Target, a bacterial HEPN domain-containing protein: MKRIALEWISKAEGDFAIVERESRVRKNRNNDAICFHAQQCAEKYLKARLAEAEKAFPKIHDLTVLLDMVQKLEPMWEIHRRDLAFLTDFAVKFRYPGESANAATALEARNLCKAFRKTVRDSLGLHKQ

Starting design, a 63-residue minibinder: MEEEIRRLYEEVIRHADPRTRRLLEERKREDDRVLARAGPEERRELEKEIVRMYKRLLEYVLQ

In silico complex, binder last:
Amino acid sequence: MKRIALEWISKAEGDFAIVERESRVRKNRNNDAICFHAQQCAEKYLKARLAEAEKAFPKIHDLTVLLDMVQKLEPMWEIHRRDLAFLTDFAVKFRYPGESANAATALEARNLCKAFRKTVRDSLGLHKQ
Amino acid sequence: MEEEIRRLYEEVIRHADPRTRRLLEERKREDDRVLARAGPEERRELEKEIVRMYKRLLEYVLQ
């Protein structure tokens, strides 16, 4: 695997670690952070796959645009399109005052992120890592 | 729409290797669960999205 792809994966795993750690918090859980880092984890995994293929990509947070770019490389990732669309807004949605994620939204974001992460890691041969 | 989804699913899974088959089976189970709980309008929208997904998958597996 290419070094740049591994670097993207390392960063995505940092986001996933935050998602998992924060999801276990019982008091004053930061649901906004769970959603944000779930989106970031998915974005970085998409970028890792594009980097492995030496494909350039825009500086965007729309995961469905990134999925479209990966489509010919990983056609079966289409099964996650609805999930990635759900996560897409979380890059900015809860970043500023005015809106906060509830517990149900954070749980869904975590679950969808975890499922997508597993698919990407399986595709890249990273099964137990 | 149920019949179309079933027909498309069976066609896609016919072309799937074992790992891809497992992913499709898991997706099918989750979609069935969500559709069973959905109200009429949400169900119609979900079914459209599911059909679109299988059509895209089928396009790729037939390449």
């Amino acid at each position: 695997m290419k070094r740049i792809a591994l670097e993207w994966i390392s960063k995505a795993e940092g986001d996933f670690a935050i998602v998992e750690r924060e999801s276990r918090v019982r008091k004053n859980r930061n649901n906004d952070a769970i959603c944000f880092h779930a989106q970031q984890c998915a974005e970085k995994y998409l970028k890792a796959r594009l980097a492995e293929a030496e494909k350039a990509f825009p500086k965007i947070h729309d995961l469905t645009v990134l999925l479209d770019m990966v489509q010919k490389l990983e056609p079966m990732w289409e099964i996650h399109r609805r999930d990635l669309a759900f996560l897409t807004d979380f890059a900015v949605k809860f970043r500023y005052p005015g809106e906060s994620a509830n517990a149900a939204t954070a749980l869904e974001a975590r679950n969808l992120c975890k499922a997508f992460r597993k698919t990407v890691r399986d595709s890249l041969g990273l099964h137990k890592q | 729409m149920e019949e179309e989804i079933r027909r498309l699913y069976e066609e896609v899974i016919r072309h799937a290797d074992p790992r891809t088959r497992r992913l499709l089976e898991e997706r099918k189970r989750e979609d069935d669960r969500v559709l069973a709980r959905a109200g009429p309008e949400e169900r119609r929208e979900l079914e459209k999205e599911i059909v679109r997904m299988y059509k895209r998958l089928l396009e790729y597996v037939l390449q």

The site was a helical surface of the target, with hydrophobic Pro75, Met76 and Ile79 among the polar and charged Asp68, Gln71, Glu78, Arg81, Arg82 and Asp83. Target Thr119, Asp122 and Ser123 completed it, and the binder faced it with helices 2 and 3. All structures and binding effects described here came from calculation, not from experiment. Each mutant was made from the best binder up to that point, called the parent.

Changing alanine 36 to arginine left predicted affinity essentially unchanged. Neither side chain at this helix 2 position made steady contact with the target, and alanine was retained.

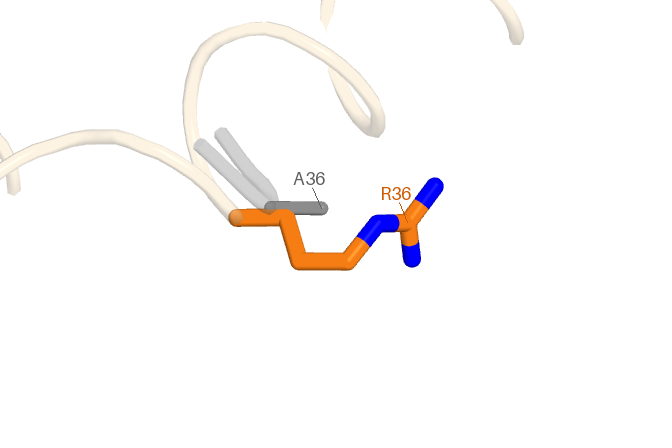
Alanine 36 to arginine, with the old side chain gray and the new one orange; target residues, blue in other close-ups, were too distant to draw. Each close-up shows one of several predicted models, with close polar atoms joined by dashes; the discussion ignores those that don't recur across predictions.

Leucine 23 to methionine was predicted to improve binding, and this mutant became the parent. Both residues packed from helix 2 against target Ile79. The flexible, unbranched methionine may have fitted that hydrophobic surface better, although no new contact accounted for the gain.

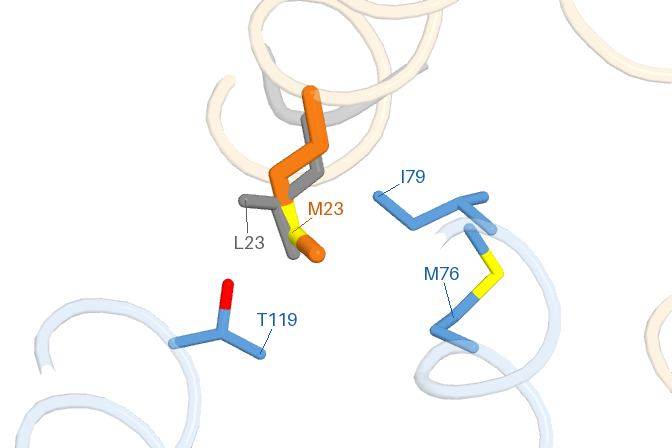
Leucine 23 to methionine, with target Met76, Ile79 and Thr119.

A mutant combining leucine 24 to isoleucine with methionine 53 to tryptophan scored far below the parent. Binder Leu24 in helix 2 had rested on target Met76, and Met53 in helix 3 on target Glu78 and Ile79. The mutant could not be placed reliably on the target. Either the bulky indole or the β-branched isoleucine might have disturbed the fit.

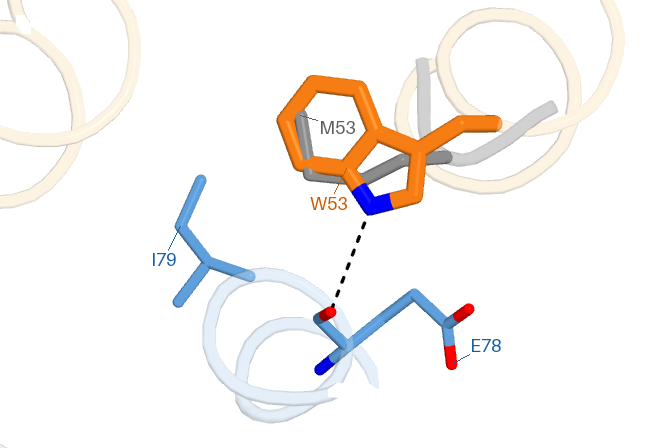
Methionine 53 to tryptophan, with target Glu78 and Ile79.

Leucine 46 to phenylalanine was strongly disfavored by the calculation. This helix 3 position lay against target Arg82 before and after, so the contacts did not explain the loss. A rigid ring may have been harder to accommodate there than leucine.

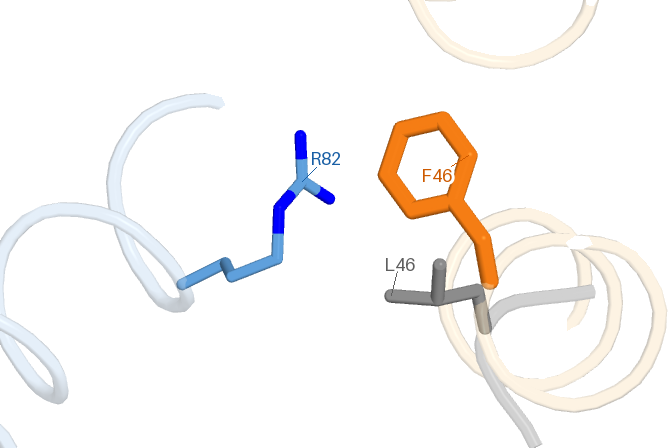
Leucine 46 to phenylalanine, beside target Arg82.

Arginine 27 to asparagine was expected to reduce affinity sharply. From helix 2, the arginine had packed against target Ile79, hydrogen-bonded to its backbone and formed a salt bridge with target Asp83, despite the like charge of target Arg82 nearby. With asparagine, the binder's placement became uncertain. A short, neutral amide probably could not replace the reach and charge of arginine.

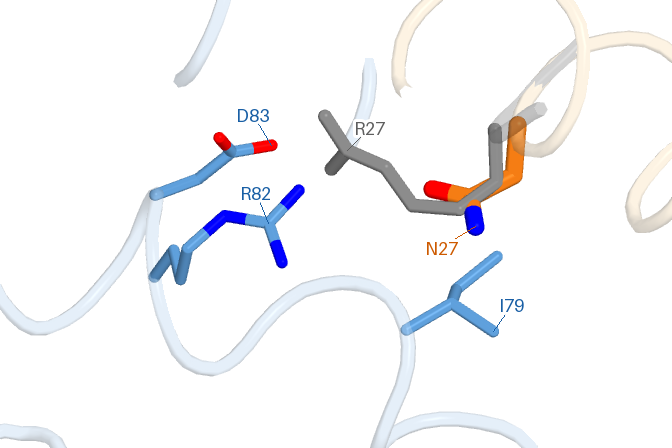
Arginine 27 to asparagine, with target Ile79, Arg82 and Asp83.

With arginine 56 changed to histidine, predicted affinity was lower. The helix 3 arginine had formed a salt bridge with target Glu78 while lying near target Arg81. Histidine touched target Gln71 and Glu78 without that bridge. Binder Leu57 also lost its packing on target Glu78, and binder Tyr60 its packing on target Gln71. A mostly uncharged ring seemed a poorer partner for the glutamate.

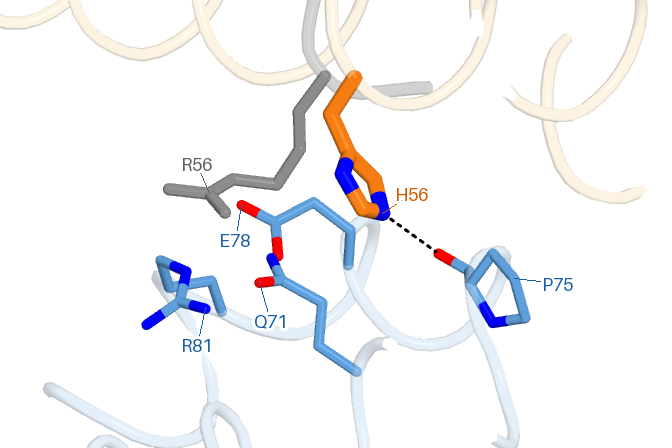
Arginine 56 to histidine, with target Gln71, Pro75, Glu78 and Arg81.

Aspartate 31 to tryptophan together with methionine 53 to lysine was predicted to impair binding severely. No dependable model of the complex emerged. The first substitution removed the helix 2 carboxylate that had paired with target Arg82, and the second put a charge where methionine had covered target Ile79. Either could have been costly, and their effects were not separated.

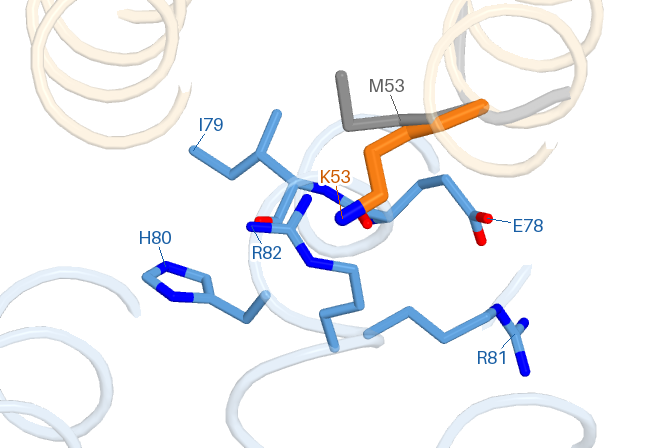
Methionine 53 to lysine, overlaid on the parent's pose, with target Glu78, Ile79, His80, Arg81 and Arg82.

Threonine 20 to alanine scored far above the parent and was carried forward. The smaller residue still sat against target Met76. Nearby in helix 2, binder Met23 now reached Met76 too, and binder Arg19 gained a hydrogen bond to target Ser123. Alanine suits a helix better than β-branched threonine does, and its size may have let this stretch settle closer to the target.

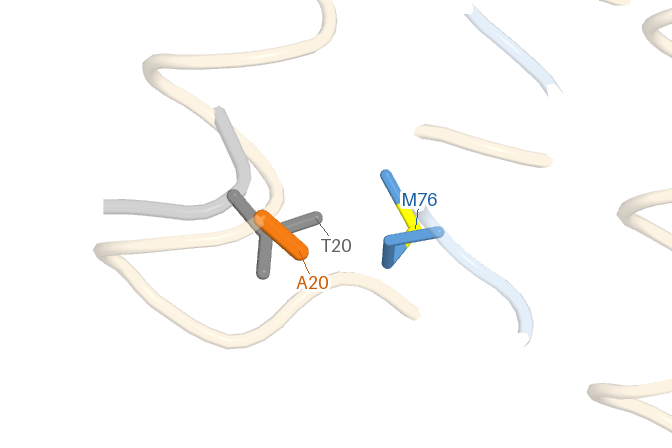
Threonine 20 to alanine, beside target Met76.

Arginine 56 to lysine scored level with the parent and was not adopted. Lysine kept the packing and salt bridge with target Glu78, though it no longer lay against target Arg81. Set beside the histidine result, this suggested that a long, positive side chain mattered more than the guanidinium group itself.

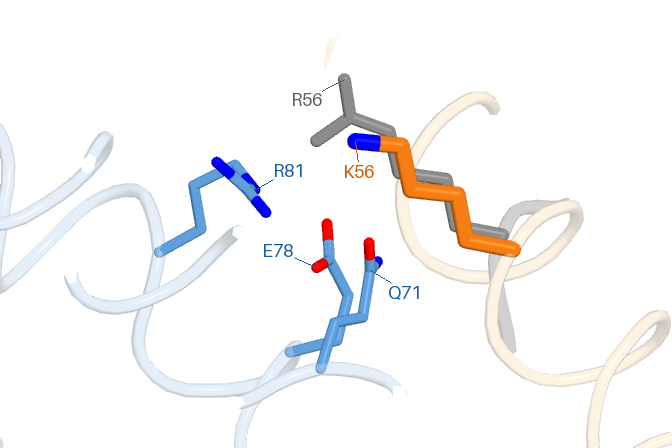
Arginine 56 to lysine, with target Gln71, Glu78 and Arg81.

The pairing of arginine 56 to tyrosine with leucine 57 to phenylalanine was disfavored by the calculation. Tyrosine touched target Gln71 and Glu78 but could form no salt bridge. Phenylalanine, next to it in helix 3, kept leucine's contacts with target Met76 and Glu78 and added Ile79, which binder Leu24 also reached. Meanwhile binder Met53 came away from target Glu78, and binder Tyr60 from target Gln71. The added hydrophobic contact apparently did not offset the lost charge or the shifted packing, but neither substitution could be blamed alone.

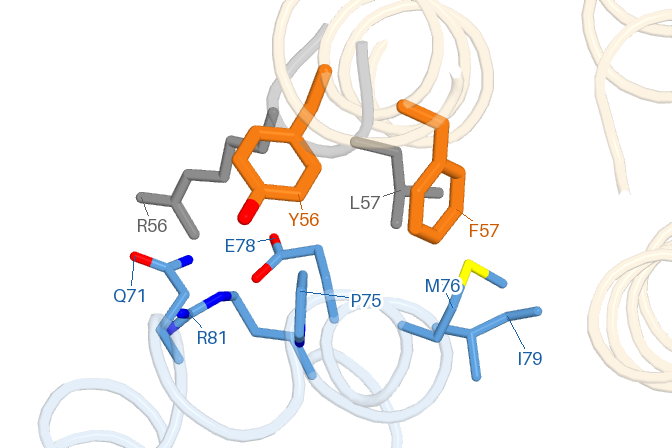
Arginine 56 to tyrosine and leucine 57 to phenylalanine, with target residues including Gln71, Met76, Glu78 and Ile79.

Histidine 15 to asparagine made no appreciable difference to predicted binding. The position lay in helix 1, where neither residue engaged the target consistently, and the parent stood.

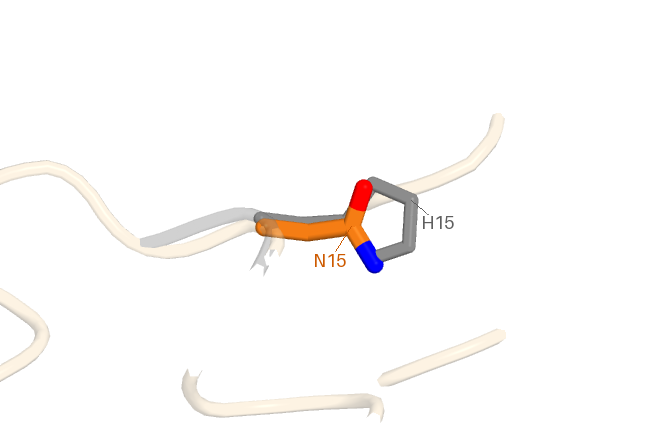
Histidine 15 to asparagine, with no target residue near enough to draw.

Predicted affinity was much lower after changing leucine 57 to tyrosine. The new ring stayed on target Met76 but exchanged the contact with target Glu78 for one with Pro75. As both mutants with an aromatic residue here scored below the parent, the space may have been better suited to a smaller aliphatic side chain.

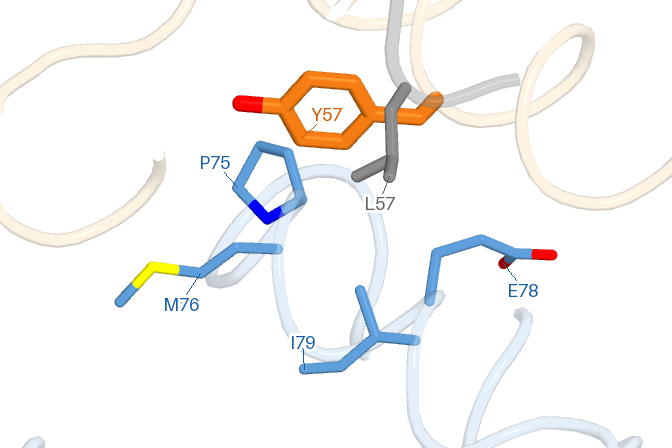
Leucine 57 to tyrosine, with target Pro75, Met76, Glu78 and Ile79.

Arginine 27 to alanine plus aspartate 31 to glycine was expected to reduce affinity greatly. Alanine still touched target Ile79, but the backbone hydrogen bond and the salt bridge to target Asp83 were gone. Glycine gave up the bridge to target Arg82, which paired with binder Glu49 instead. That replacement was evidently insufficient, and glycine may also have loosened helix 2.

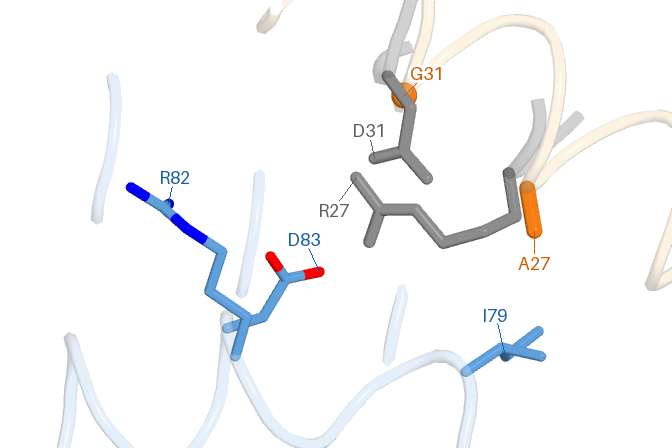
Arginine 27 to alanine and aspartate 31 to glycine, with target Ile79, Arg82 and Asp83.

The mutant carrying arginine 19 to lysine and arginine 27 to glutamine scored below the parent. Binder Lys19 only grazed target Asp122 and Ser123, whereas arginine had hydrogen-bonded to Ser123. Binder Gln27 retained packing on target Ile79 but neither bonded to its backbone nor bridged to target Asp83. Either set of lost polar contacts could have explained this result.

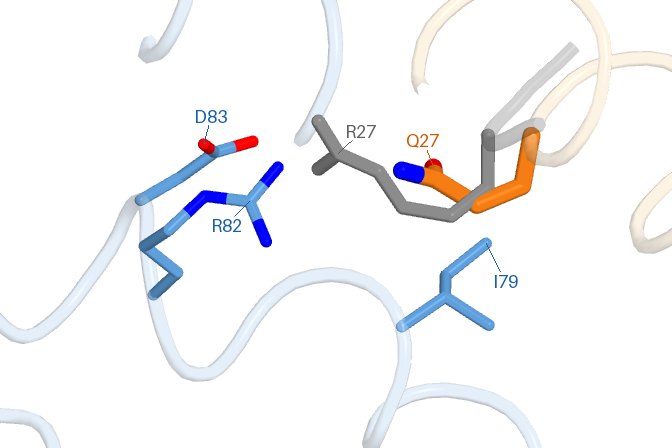
Arginine 27 to glutamine, with target Ile79, Arg82 and Asp83.

Glutamate 42 to alanine with glutamate 49 to alanine was favored by the calculation, and both entered the parent. Neither helix 3 glutamate had held a steady contact with the target. Binder Ala42 made none either, but Ala49 packed against target Arg82, and binder Tyr60 gained contact with target Glu78. Closer packing or a more stable helix might have contributed, and the gain could not be assigned to one substitution.

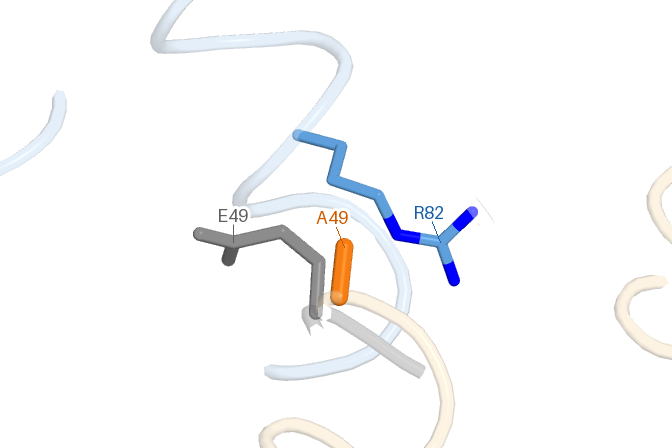
Glutamate 49 to alanine, beside target Arg82.

Arginine 56 to lysine, made in this new parent, again left predicted affinity about the same, and arginine stayed. Here arginine had bridged to target Asp68 and Glu78. Lysine packed on Glu78 without either bridge, and binder Tyr60 lost its contact with that glutamate. Positive charge near these acidic residues may therefore have sufficed without a fixed ion pair.

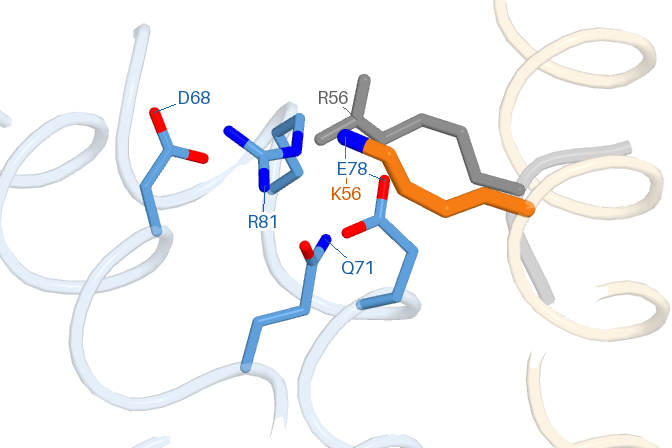
Arginine 56 to lysine, with target Asp68, Gln71, Glu78 and Arg81.

Arginine 19 to lysine on its own scored on a par with the parent and was not kept. Arginine had rested against target Asp122, while lysine made only glancing contact with Asp122 and Ser123. This tolerance pointed to binder Gln27 as the likely cause of the earlier double mutant's decline, although the parents differed.

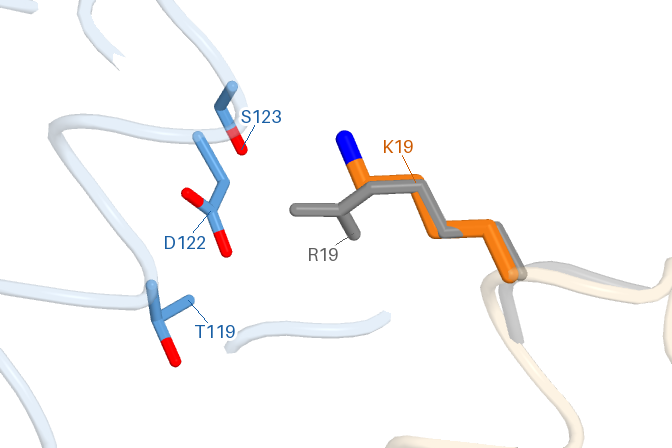
Arginine 19 to lysine, with target Thr119, Asp122 and Ser123.

The best design combined threonine 20 to alanine, leucine 23 to methionine, glutamate 42 to alanine and glutamate 49 to alanine. It scored far above the starting design, and its interface was modelled with confidence.

Its sequence: MEEEIRRLYEEVIRHADPRARRMLEERKREDDRVLARAGPEARRELEKAIVRMYKRLLEYVLQ

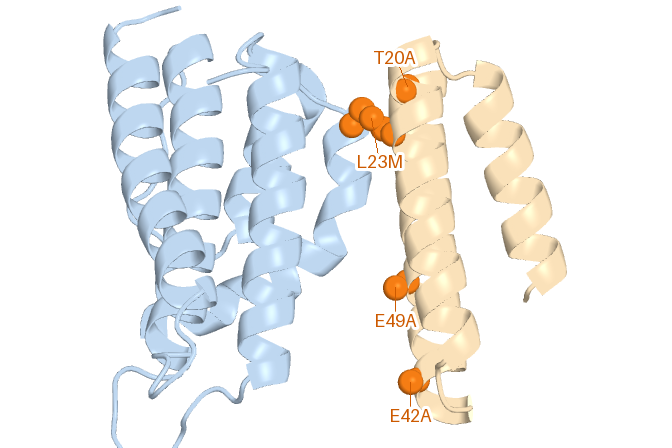
The whole final complex, with the target pale blue, the binder pale orange and the side chains that differed from the start as orange spheres.

Against this target, the predictions favored a layer of nonaromatic, hydrophobic side chains over target Met76 and Ile79. The binder supplied it with a small Ala20, flexible Met23 and Met53, and Leu24 and Leu57. Binder Leu46 and Ala49 lay against target Arg82, and binder Tyr60, which was never varied, covered target Gln71, Pro75 and Glu78.

Around that layer, the predictions favored complementary charges. Binder Arg27 reached target Asp83 and the Ile79 backbone, and every mutant lacking it scored lower. Binder Asp31 paired with target Arg82, while either arginine or lysine served at binder position 56 near target Glu78, as at position 19 near target Asp122. The binder changes to avoid were shorter, neutral residues at 27, loss of positive charge at 56, phenylalanine at 46 and aromatic rings at 57. Replacing Leu24, Asp31 or Met53 was also disfavored, though that evidence came only from double mutants.